Nanobody design against an Acetobacteraceae SPOR domain protein

The target was a SPOR domain-containing protein from Acetobacteraceae, possibly a single domain of it. The site covered several strands, their neighbouring loops and part of a helix. The binder was a 122-residue nanobody, numbered sequentially rather than by an antibody scheme.

Target sequence: TLAALPAAAAPPSPVRSTGGVVVQLGALDSESGARSEWDRLARRAPEALQGRTPQVLRFERDGYPTMWRLRTGGFDSRDSASSFCDTIKSRGGACAVIGG

Starting nanobody: QVQLQESGGGLVQAGGSLRLSCAAAGRTISDYATGWFRQAPGKEREFVGTMTPVRGSTYYADSVKGRFIISRDNAKNTVYLQMNSLKPEDTAVYYCAATSNGFLVEEEVDYWGQGTQVTVSS

Predicted structure:
Amino acid sequence: TLAALPAAAAPPSPVRSTGGVVVQLGALDSESGARSEWDRLARRAPEALQGRTPQVLRFERDGYPTMWRLRTGGFDSRDSASSFCDTIKSRGGACAVIGG
Amino acid sequence: QVQLQESGGGLVQAGGSLRLSCAAAGRTISDYATGWFRQAPGKEREFVGTMTPVRGSTYYADSVKGRFIISRDNAKNTVYLQMNSLKPEDTAVYYCAATSNGFLVEEEVDYWGQGTQVTVSS
Repeated sequence: TLAALPAAAAPPSPVRSTGGVVVQLGALDSESGARSEWDRLARRAPEALQGRTPQVLRFERDGYPTMWRLRTGGFDSRDSASSFCDTIKSRGGACAVIGG
Repeated sequence: QVQLQESGGGLVQAGGSLRLSCAAAGRTISDYATGWFRQAPGKEREFVGTMTPVRGSTYYADSVKGRFIISRDNAKNTVYLQMNSLKPEDTAVYYCAATSNGFLVEEEVDYWGQGTQVTVSS
């Protein structure tokens, strides 16, 4: 299962039903760095991040530095994810559509 | 579409320096995670280092950290690999790579360069 959390304040979108389309907003060298990047983007593009939740995914592999990928989902289509990414890029952030 | 072309490879003595260039065409390179992989004869291709899109933070494999420096010139749409204190074990074909995914991981690379040979003599 996706994390079946005691989520008293569940996000507007169901976390179990992302639709398979997510975006990646960055890859940072710490978990706190990924959280800080989310906060930075929320200040730069509050309308885009309103109601969305960050996903912070640890990446470990031999031959690579350990990194934390910052992602968010809940997109109905690649087109809506792409529009979201255009907004993020216009506000000085990185964004790539993943999956779909 | 992004087209990547490496240059600057060659023969260099151990302890020397060499600068590789990767010129991009088609799209603005700063929108991509970019960087370098290398493949020595008889070995698997390995990650060397990457520069993140937009903010340009750099990250390196342990084997090159402190000796190799990635930089970017947005006006020339070009990424560089400055290789210092070269060792014979740095001998390899070096590949420029780019991905839209925010961090350069081999299986997630969208665009590869053709490769340029670097040979470090002892």

All structures here, and every gain, loss or tie in binding, were computed rather than measured. Each variant was built on and compared with the working design, the best up to that point.

1. F103Y+E108Y changed CDR3, where Phe103 lay against target Ala27, Phe59, Pro65 and Met67, and Glu108 formed a salt bridge with target Arg69. In this variant, predicted binding was far weaker than in the starting design. No reliable pose emerged. Removing a charge pair or pushing a hydroxyl into a nonpolar patch could each have been responsible.

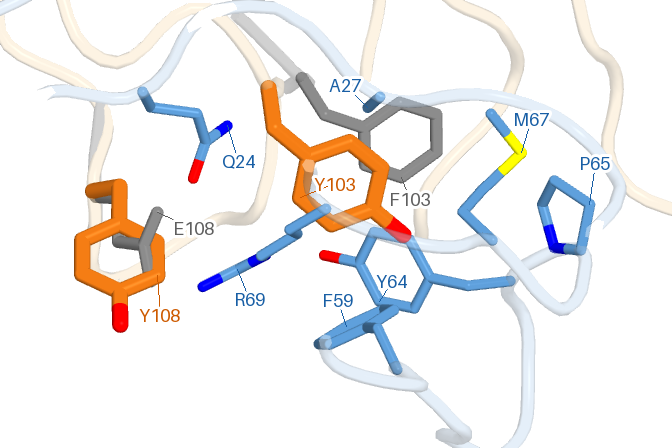
F103Y+E108Y laid onto the earlier design's pose near target Phe59, Met67 and Arg69, with old side chains gray, new ones orange and target residues blue. These views use one predicted model apiece and draw its polar contacts as dashes; the text goes by what most predictions agree on, which may be fewer bonds.

2. G102L added a side chain in CDR3, where Gly102 only grazed target Gln24 and Ala27. The predicted result was an improvement in binding, and this became the working design. Leu102 packed against target Gln24, Leu25, Gly26, Ala94, Cys95 and Ala96. Filling that space apparently outweighed the loss of the target contacts made by binder Pro53 and Asn101.

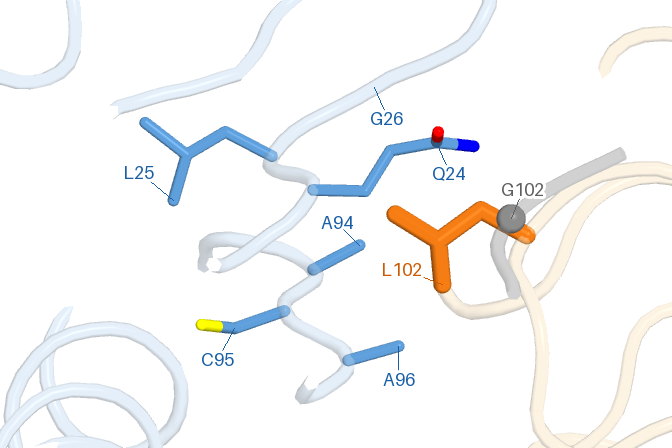
G102L beside target Gln24 to Gly26 and Ala94 to Ala96.

3. L102M+V105K replaced that leucine along with CDR3's Val105, which rested on target Phe59 and Tyr64. With these edits, the modelled association deteriorated sharply. The complex could not be placed with confidence. Lysine may have been repelled by the nearby target Arg61 and Arg69, though methionine's part was not isolated.

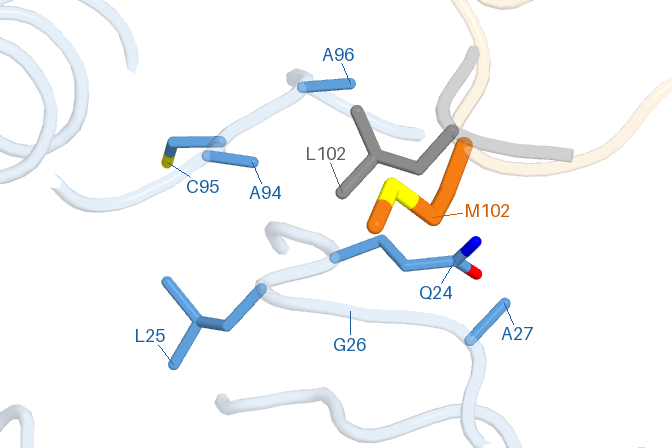
L102M laid onto the earlier design's pose near target Gln24, Gly26 and Ala94.

4. R55N+Y59R changed CDR2. Arg55 paired with target Glu37 but sat near the like-charged target Arg40, while binder Tyr59 packed on target Asp29 and Met67. The edits left predicted binding about the same and were not kept. Asn55 made no lasting contact, whereas Arg59 bridged to Asp29 and still touched Met67. One salt bridge may have compensated for the other.

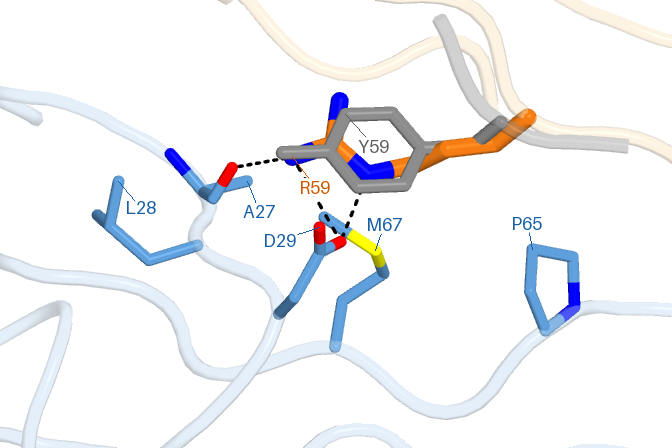
Y59R beside target Asp29 and Met67.

5. R55K+L102F altered the arginine paired with target Glu37 and the leucine lying between target Gln24 and Ala96. In their presence, predicted binding was greatly diminished. Lys55 had no stable partner, while Phe102 kept leucine's contacts and also reached target Ala27. The lost bridge or a crowded ring may have contributed.

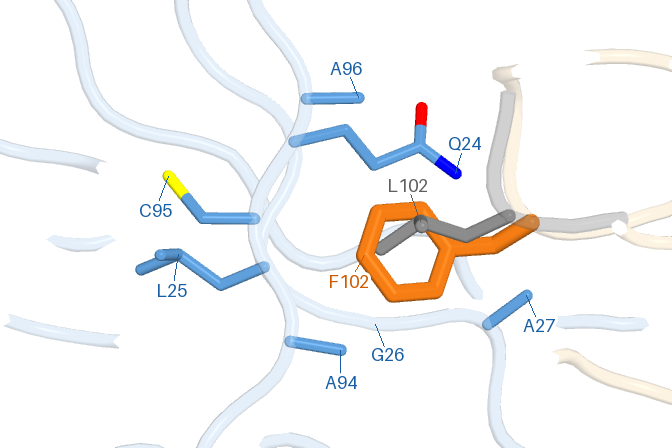
L102F beside target Gln24, Ala27 and Ala94.

6. S100G+L102K changed CDR3's Ser100, which just brushed target Ala96, and Leu102, packed on target residues 24 to 26 and 94 to 96. Its computed binding was judged far worse, and no dependable pose was found. Burying a lysine charge is generally costly, and glycine may also have loosened the loop.

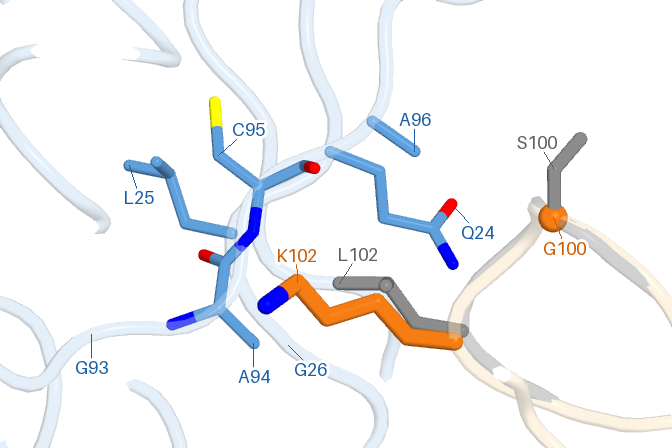
S100G+L102K laid onto the earlier design's pose near target Gln24, Ala94 and Ala96.

7. V105R replaced only the valine resting on target Phe59 and Tyr64. In this variant, the predicted hold on the target was much weaker. Arg105 still touched both rings but brought its charge close to target Arg61 and Arg69, and binder Leu102 lost contact with target Gly26. Electrostatic repulsion was the likely cause.

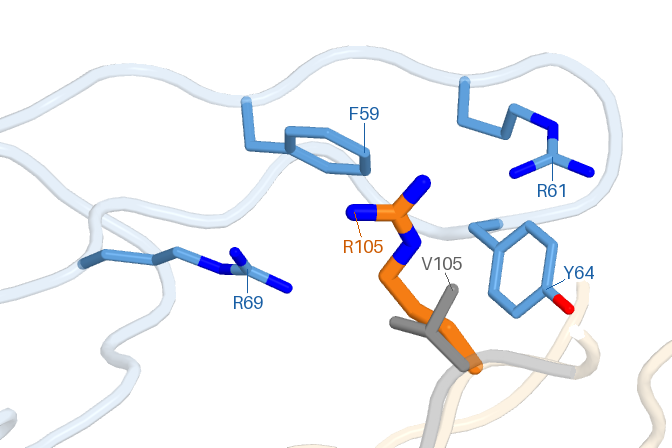
V105R among target Phe59, Arg61, Tyr64 and Arg69.

8. L102F alone exchanged the leucine covering target Gln24 to Gly26 and Ala94 to Ala96. The predicted result was a loss of binding. Phe102 touched the same residues, so the contacts gave no explanation, though a rigid ring may have fitted less well. The drop was smaller than in variant 5, suggesting that R55K had added to that loss.

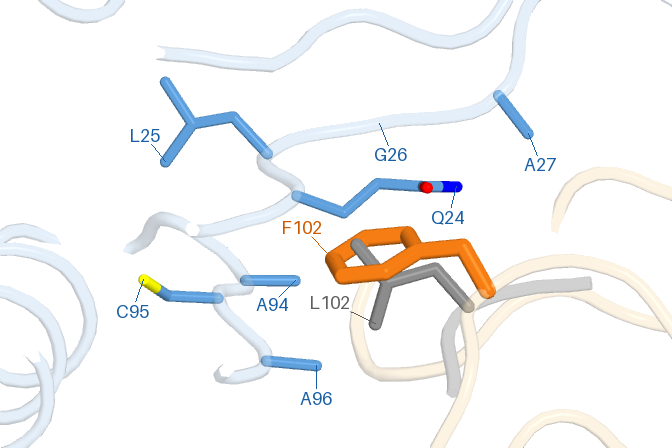
L102F beside target Leu25, Gly26 and Cys95.

9. V105L lengthened the side chain against target Phe59 and Tyr64. With it, the modelled association held about level, and the working design kept valine. Leu105 touched both rings, but binder Glu108 lost its bridge to target Arg69. This was perhaps offset by binder Tyr59 hydrogen-bonding to the target Ala27 backbone and binder Phe103 reaching Tyr64.

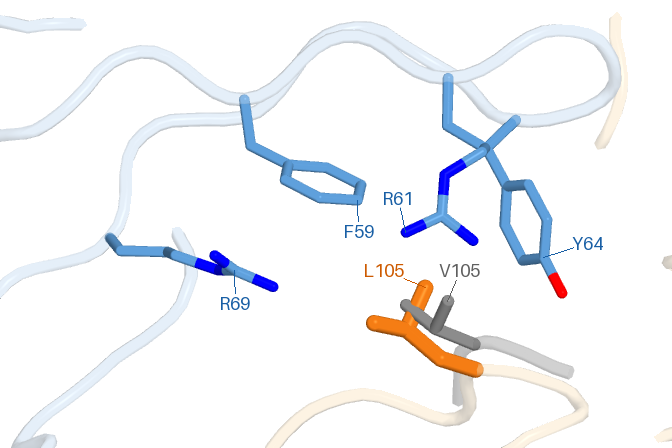
V105L beside target Phe59, Tyr64 and Arg69.

10. Y59H+L102I changed the tyrosine on target Asp29 and Met67 and the leucine between target Gln24 and Ala96. The pair made the binder neither more nor less potent in the prediction and was set aside. His59 retained only Met67, and Ile102 kept leucine's contacts except target Leu25. Similar size and character probably made isoleucine an adequate substitute.

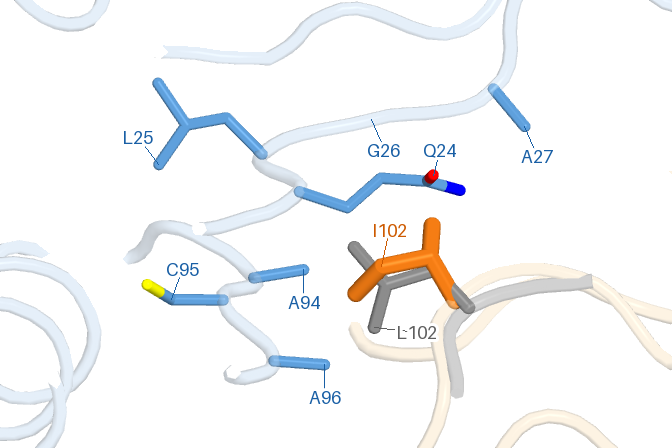
L102I beside target Gln24, Leu25 and Ala96.

11. R55Y+F103L replaced Arg55, next to target Glu37 and Arg40, and Phe103, then on target Ala27, Pro65 and Met67. In their presence, predicted binding was enhanced, and both entered the working design. Tyr55 hydrogen-bonded to Glu37 and packed on it and Arg40, presumably without arginine's repulsion. Leu103 touched target Ala27, Phe59, Met67 and Arg69. Binder Asn101 regained its backbone hydrogen bond to target Gln24, while Leu102 left target Gly26. Neither edit could be credited alone.

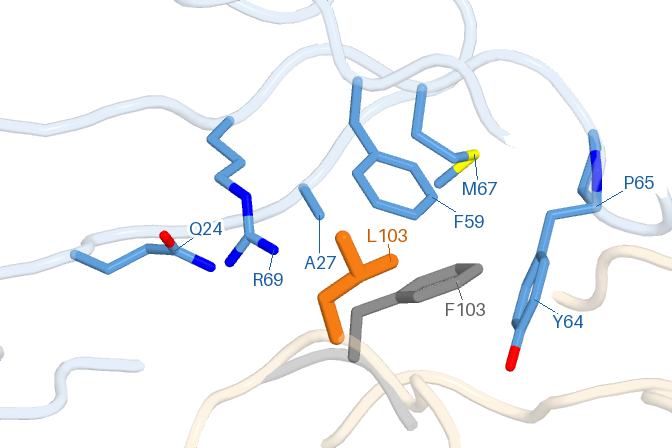
F103L among target Ala27, Phe59, Met67 and Arg69.

12. V54I+L102F enlarged CDR2's Val54, on target Ala94, and Leu102, on target Gln24, Leu25 and Ala94 to Ala96. Its computed binding was judged much worse. Ile54 stayed on Ala94, while Phe102 gained target Gly26 and lost Ala96. Phenylalanine had already fared poorly alone, but crowding from isoleucine may have contributed.

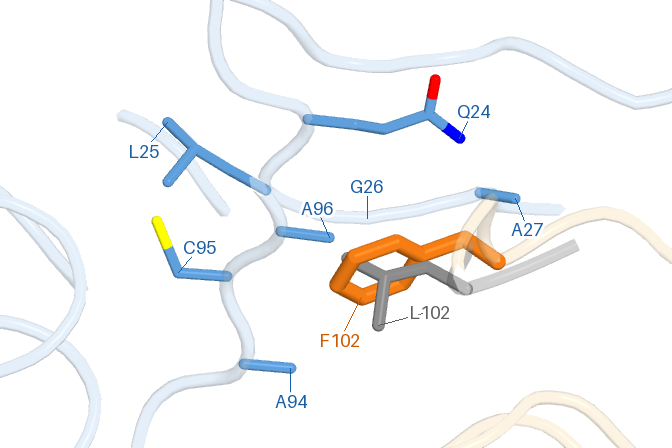
L102F beside target Gly26, Ala94 and Ala96.

13. L104W put a large ring system in CDR3, where Leu104 scarcely reached target Tyr64. In this variant, predicted binding was far weaker. Trp104 packed on target Met67, a new contact that did not explain the loss. Its bulk may have disturbed the loop's shape.

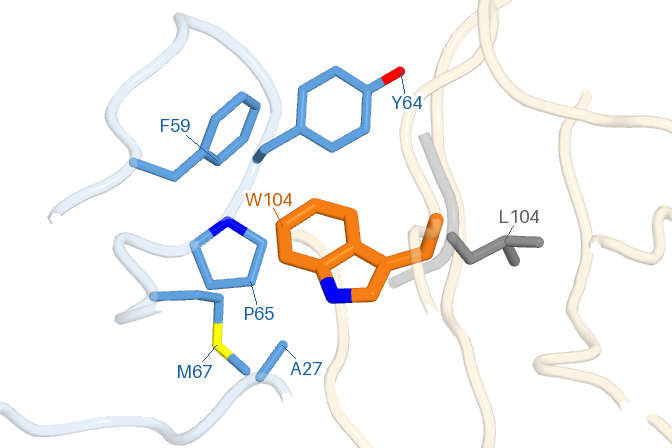
L104W near target Tyr64 and Met67.

14. L102W replaced the leucine on target Gln24, Leu25 and Ala94 to Ala96. The predicted result was a large loss of binding. Trp102 touched only target Leu25, Gly26 and Ala94. Binder Val54 came off Ala94, although binder Tyr59 reached target Pro65. The indole was probably too large to settle into this space.

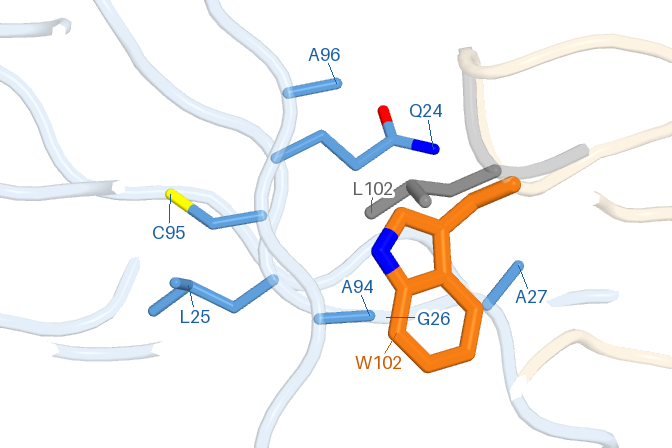
L102W beside target Leu25, Gly26 and Ala94.

15. V105L was tried on the newer working design, where Val105 still lay on target Phe59 and Tyr64. This time the modelled association deteriorated. Leu105 kept both contacts, and binder Glu108 again lost its bridge to target Arg69. The gains seen in variant 9 did not recur, which may explain the different outcome.

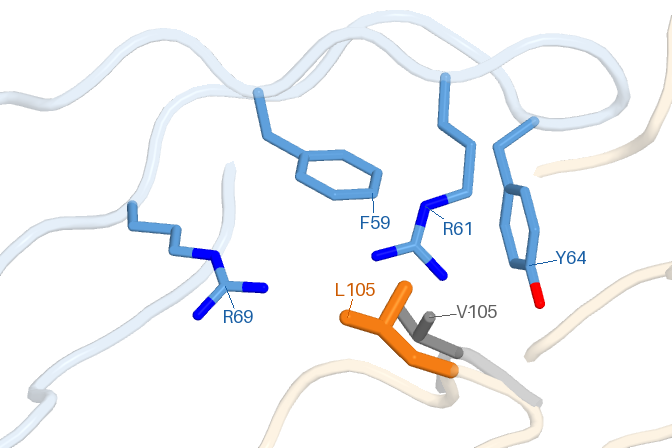
V105L among target Phe59, Arg61, Tyr64 and Arg69.

16. Y55L+L103F changed Tyr55, which engaged target Glu37 and Arg40, and Leu103, on target Ala27, Phe59, Met67 and Arg69. The pair rendered the binder less potent in the prediction. Leu55, lacking a hydroxyl, hardly reached Glu37, and Phe103 kept only Ala27 and Met67. Lost contacts at either position could have accounted for the decline.

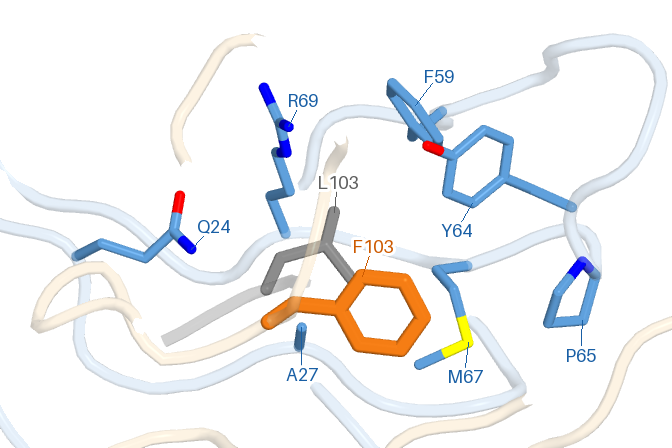
L103F among target Ala27, Phe59, Met67 and Arg69.

17. T52D+L102Q changed CDR2's Thr52, which skimmed target Ala27, and Leu102, on target Gln24, Leu25 and Ala94 to Ala96. In their presence, predicted binding was enhanced, and both were carried forward. Gln102 hydrogen-bonded to the backbone of target Gln24 and Gly26 and to the Gln24 side chain, while packing on those residues, Leu25 and Ala94. Binder Val54 gained target Gly93, and binder Tyr59 gained target Pro65. An amide plausibly suited the strand's exposed backbone, but Asp52, though still barely in contact, could also have helped.

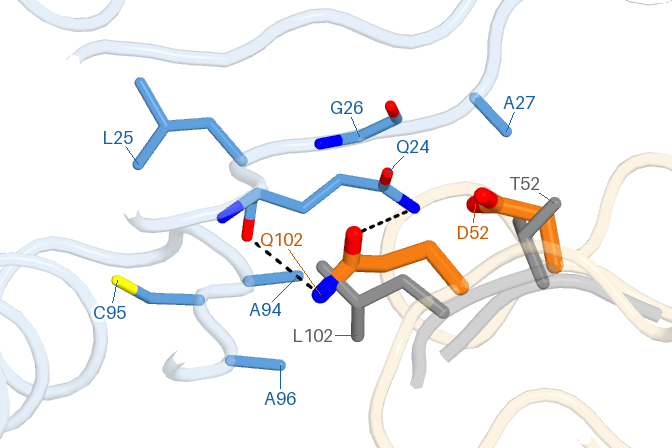
T52D+L102Q near target Gln24, Gly26, Ala27 and Ala94.

18. Y59R+V105L replaced binder Tyr59, on target Asp29, Pro65 and Met67, and Val105, on target Phe59 and Tyr64. Its computed binding was judged far worse. Arg59 lost Pro65 but kept Met67, bridged to Asp29 and hydrogen-bonded to the target Ala27 backbone. Leu105 kept both rings. These contacts did not account for so large a drop, although V105L alone had been unfavorable in variant 15.

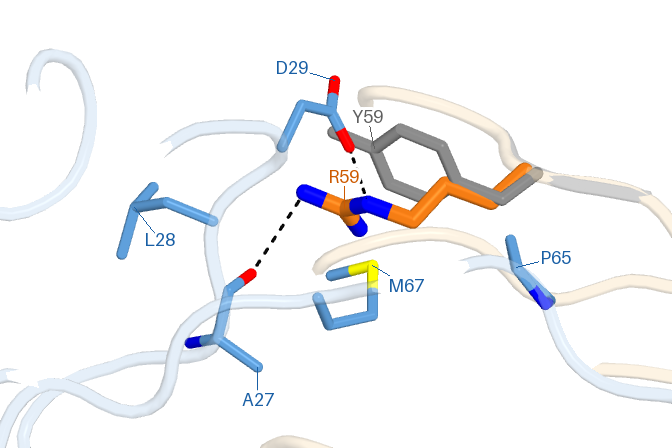
Y59R near target Ala27, Asp29, Pro65 and Met67.

19. L103Y+E108Q changed Leu103, on target Ala27, Phe59, Met67 and Arg69, and Glu108, the salt-bridge partner of Arg69. In this variant, predicted binding was far weaker, with no trustworthy pose. Like variant 1, it combined tyrosine at 103 with loss of the charge at 108, so the two effects could not be separated.

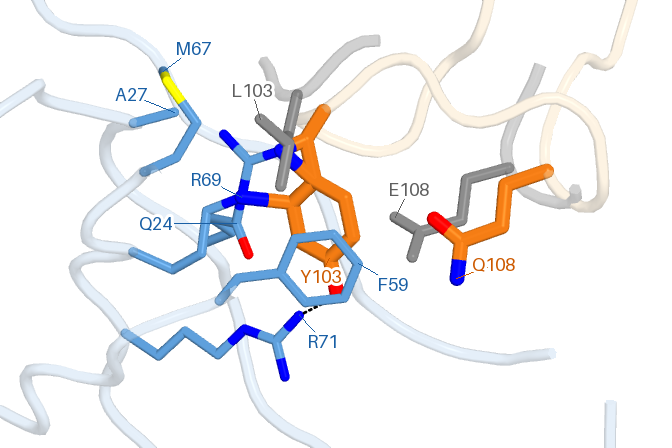
L103Y+E108Q laid onto the earlier design's pose near target Phe59, Met67 and Arg69.

The best design overall was variant 17, which differed from the start by T52D+R55Y+G102Q+F103L. Its predicted binding was far better than the starting nanobody's, and its interface was modelled with confidence.

Final nanobody: QVQLQESGGGLVQAGGSLRLSCAAAGRTISDYATGWFRQAPGKEREFVGTMDPVYGSTYYADSVKGRFIISRDNAKNTVYLQMNSLKPEDTAVYYCAATSNQLLVEEEVDYWGQGTQVTVSS

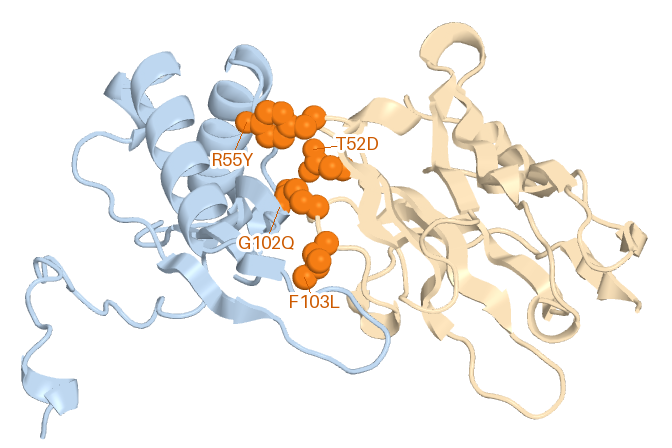
The final complex, with the target pale blue, the binder pale orange and side chains that differ from the start as orange spheres.

The predictions favored an interface carried mainly by CDR3. Binder position 102 called for a medium-sized, uncharged side chain. Leucine improved on glycine, and glutamine, introduced with Asp52, added hydrogen bonds to the target strand at Gln24 and Gly26. Compact aliphatic residues suited the neighbouring patch, with Leu103 on target Ala27, Phe59 and Met67, and Val105 on target Phe59 and Tyr64. Binder Glu107 and Glu108 supplied negative partners for target Arg61 and Arg69, while the backbone of binder Asn101 and Glu106 hydrogen-bonded to target Gln24 and Tyr64.

Outside CDR3, the favored design had Tyr55 hydrogen-bonded to target Glu37 and Arg40, Val54 on target Gly93 and Ala94, and Tyr59 over target Asp29, Pro65 and Met67. The binder's framework residues Phe37 and Phe47 packed on target Tyr64.

The predictions argued against aromatic rings at binder position 102, tryptophan at 104 and positive charge at 105, where even leucine brought no gain. Lysine at 102, and tyrosine at 103 with an uncharged 108, also fared poorly, but were seen only in combined edits.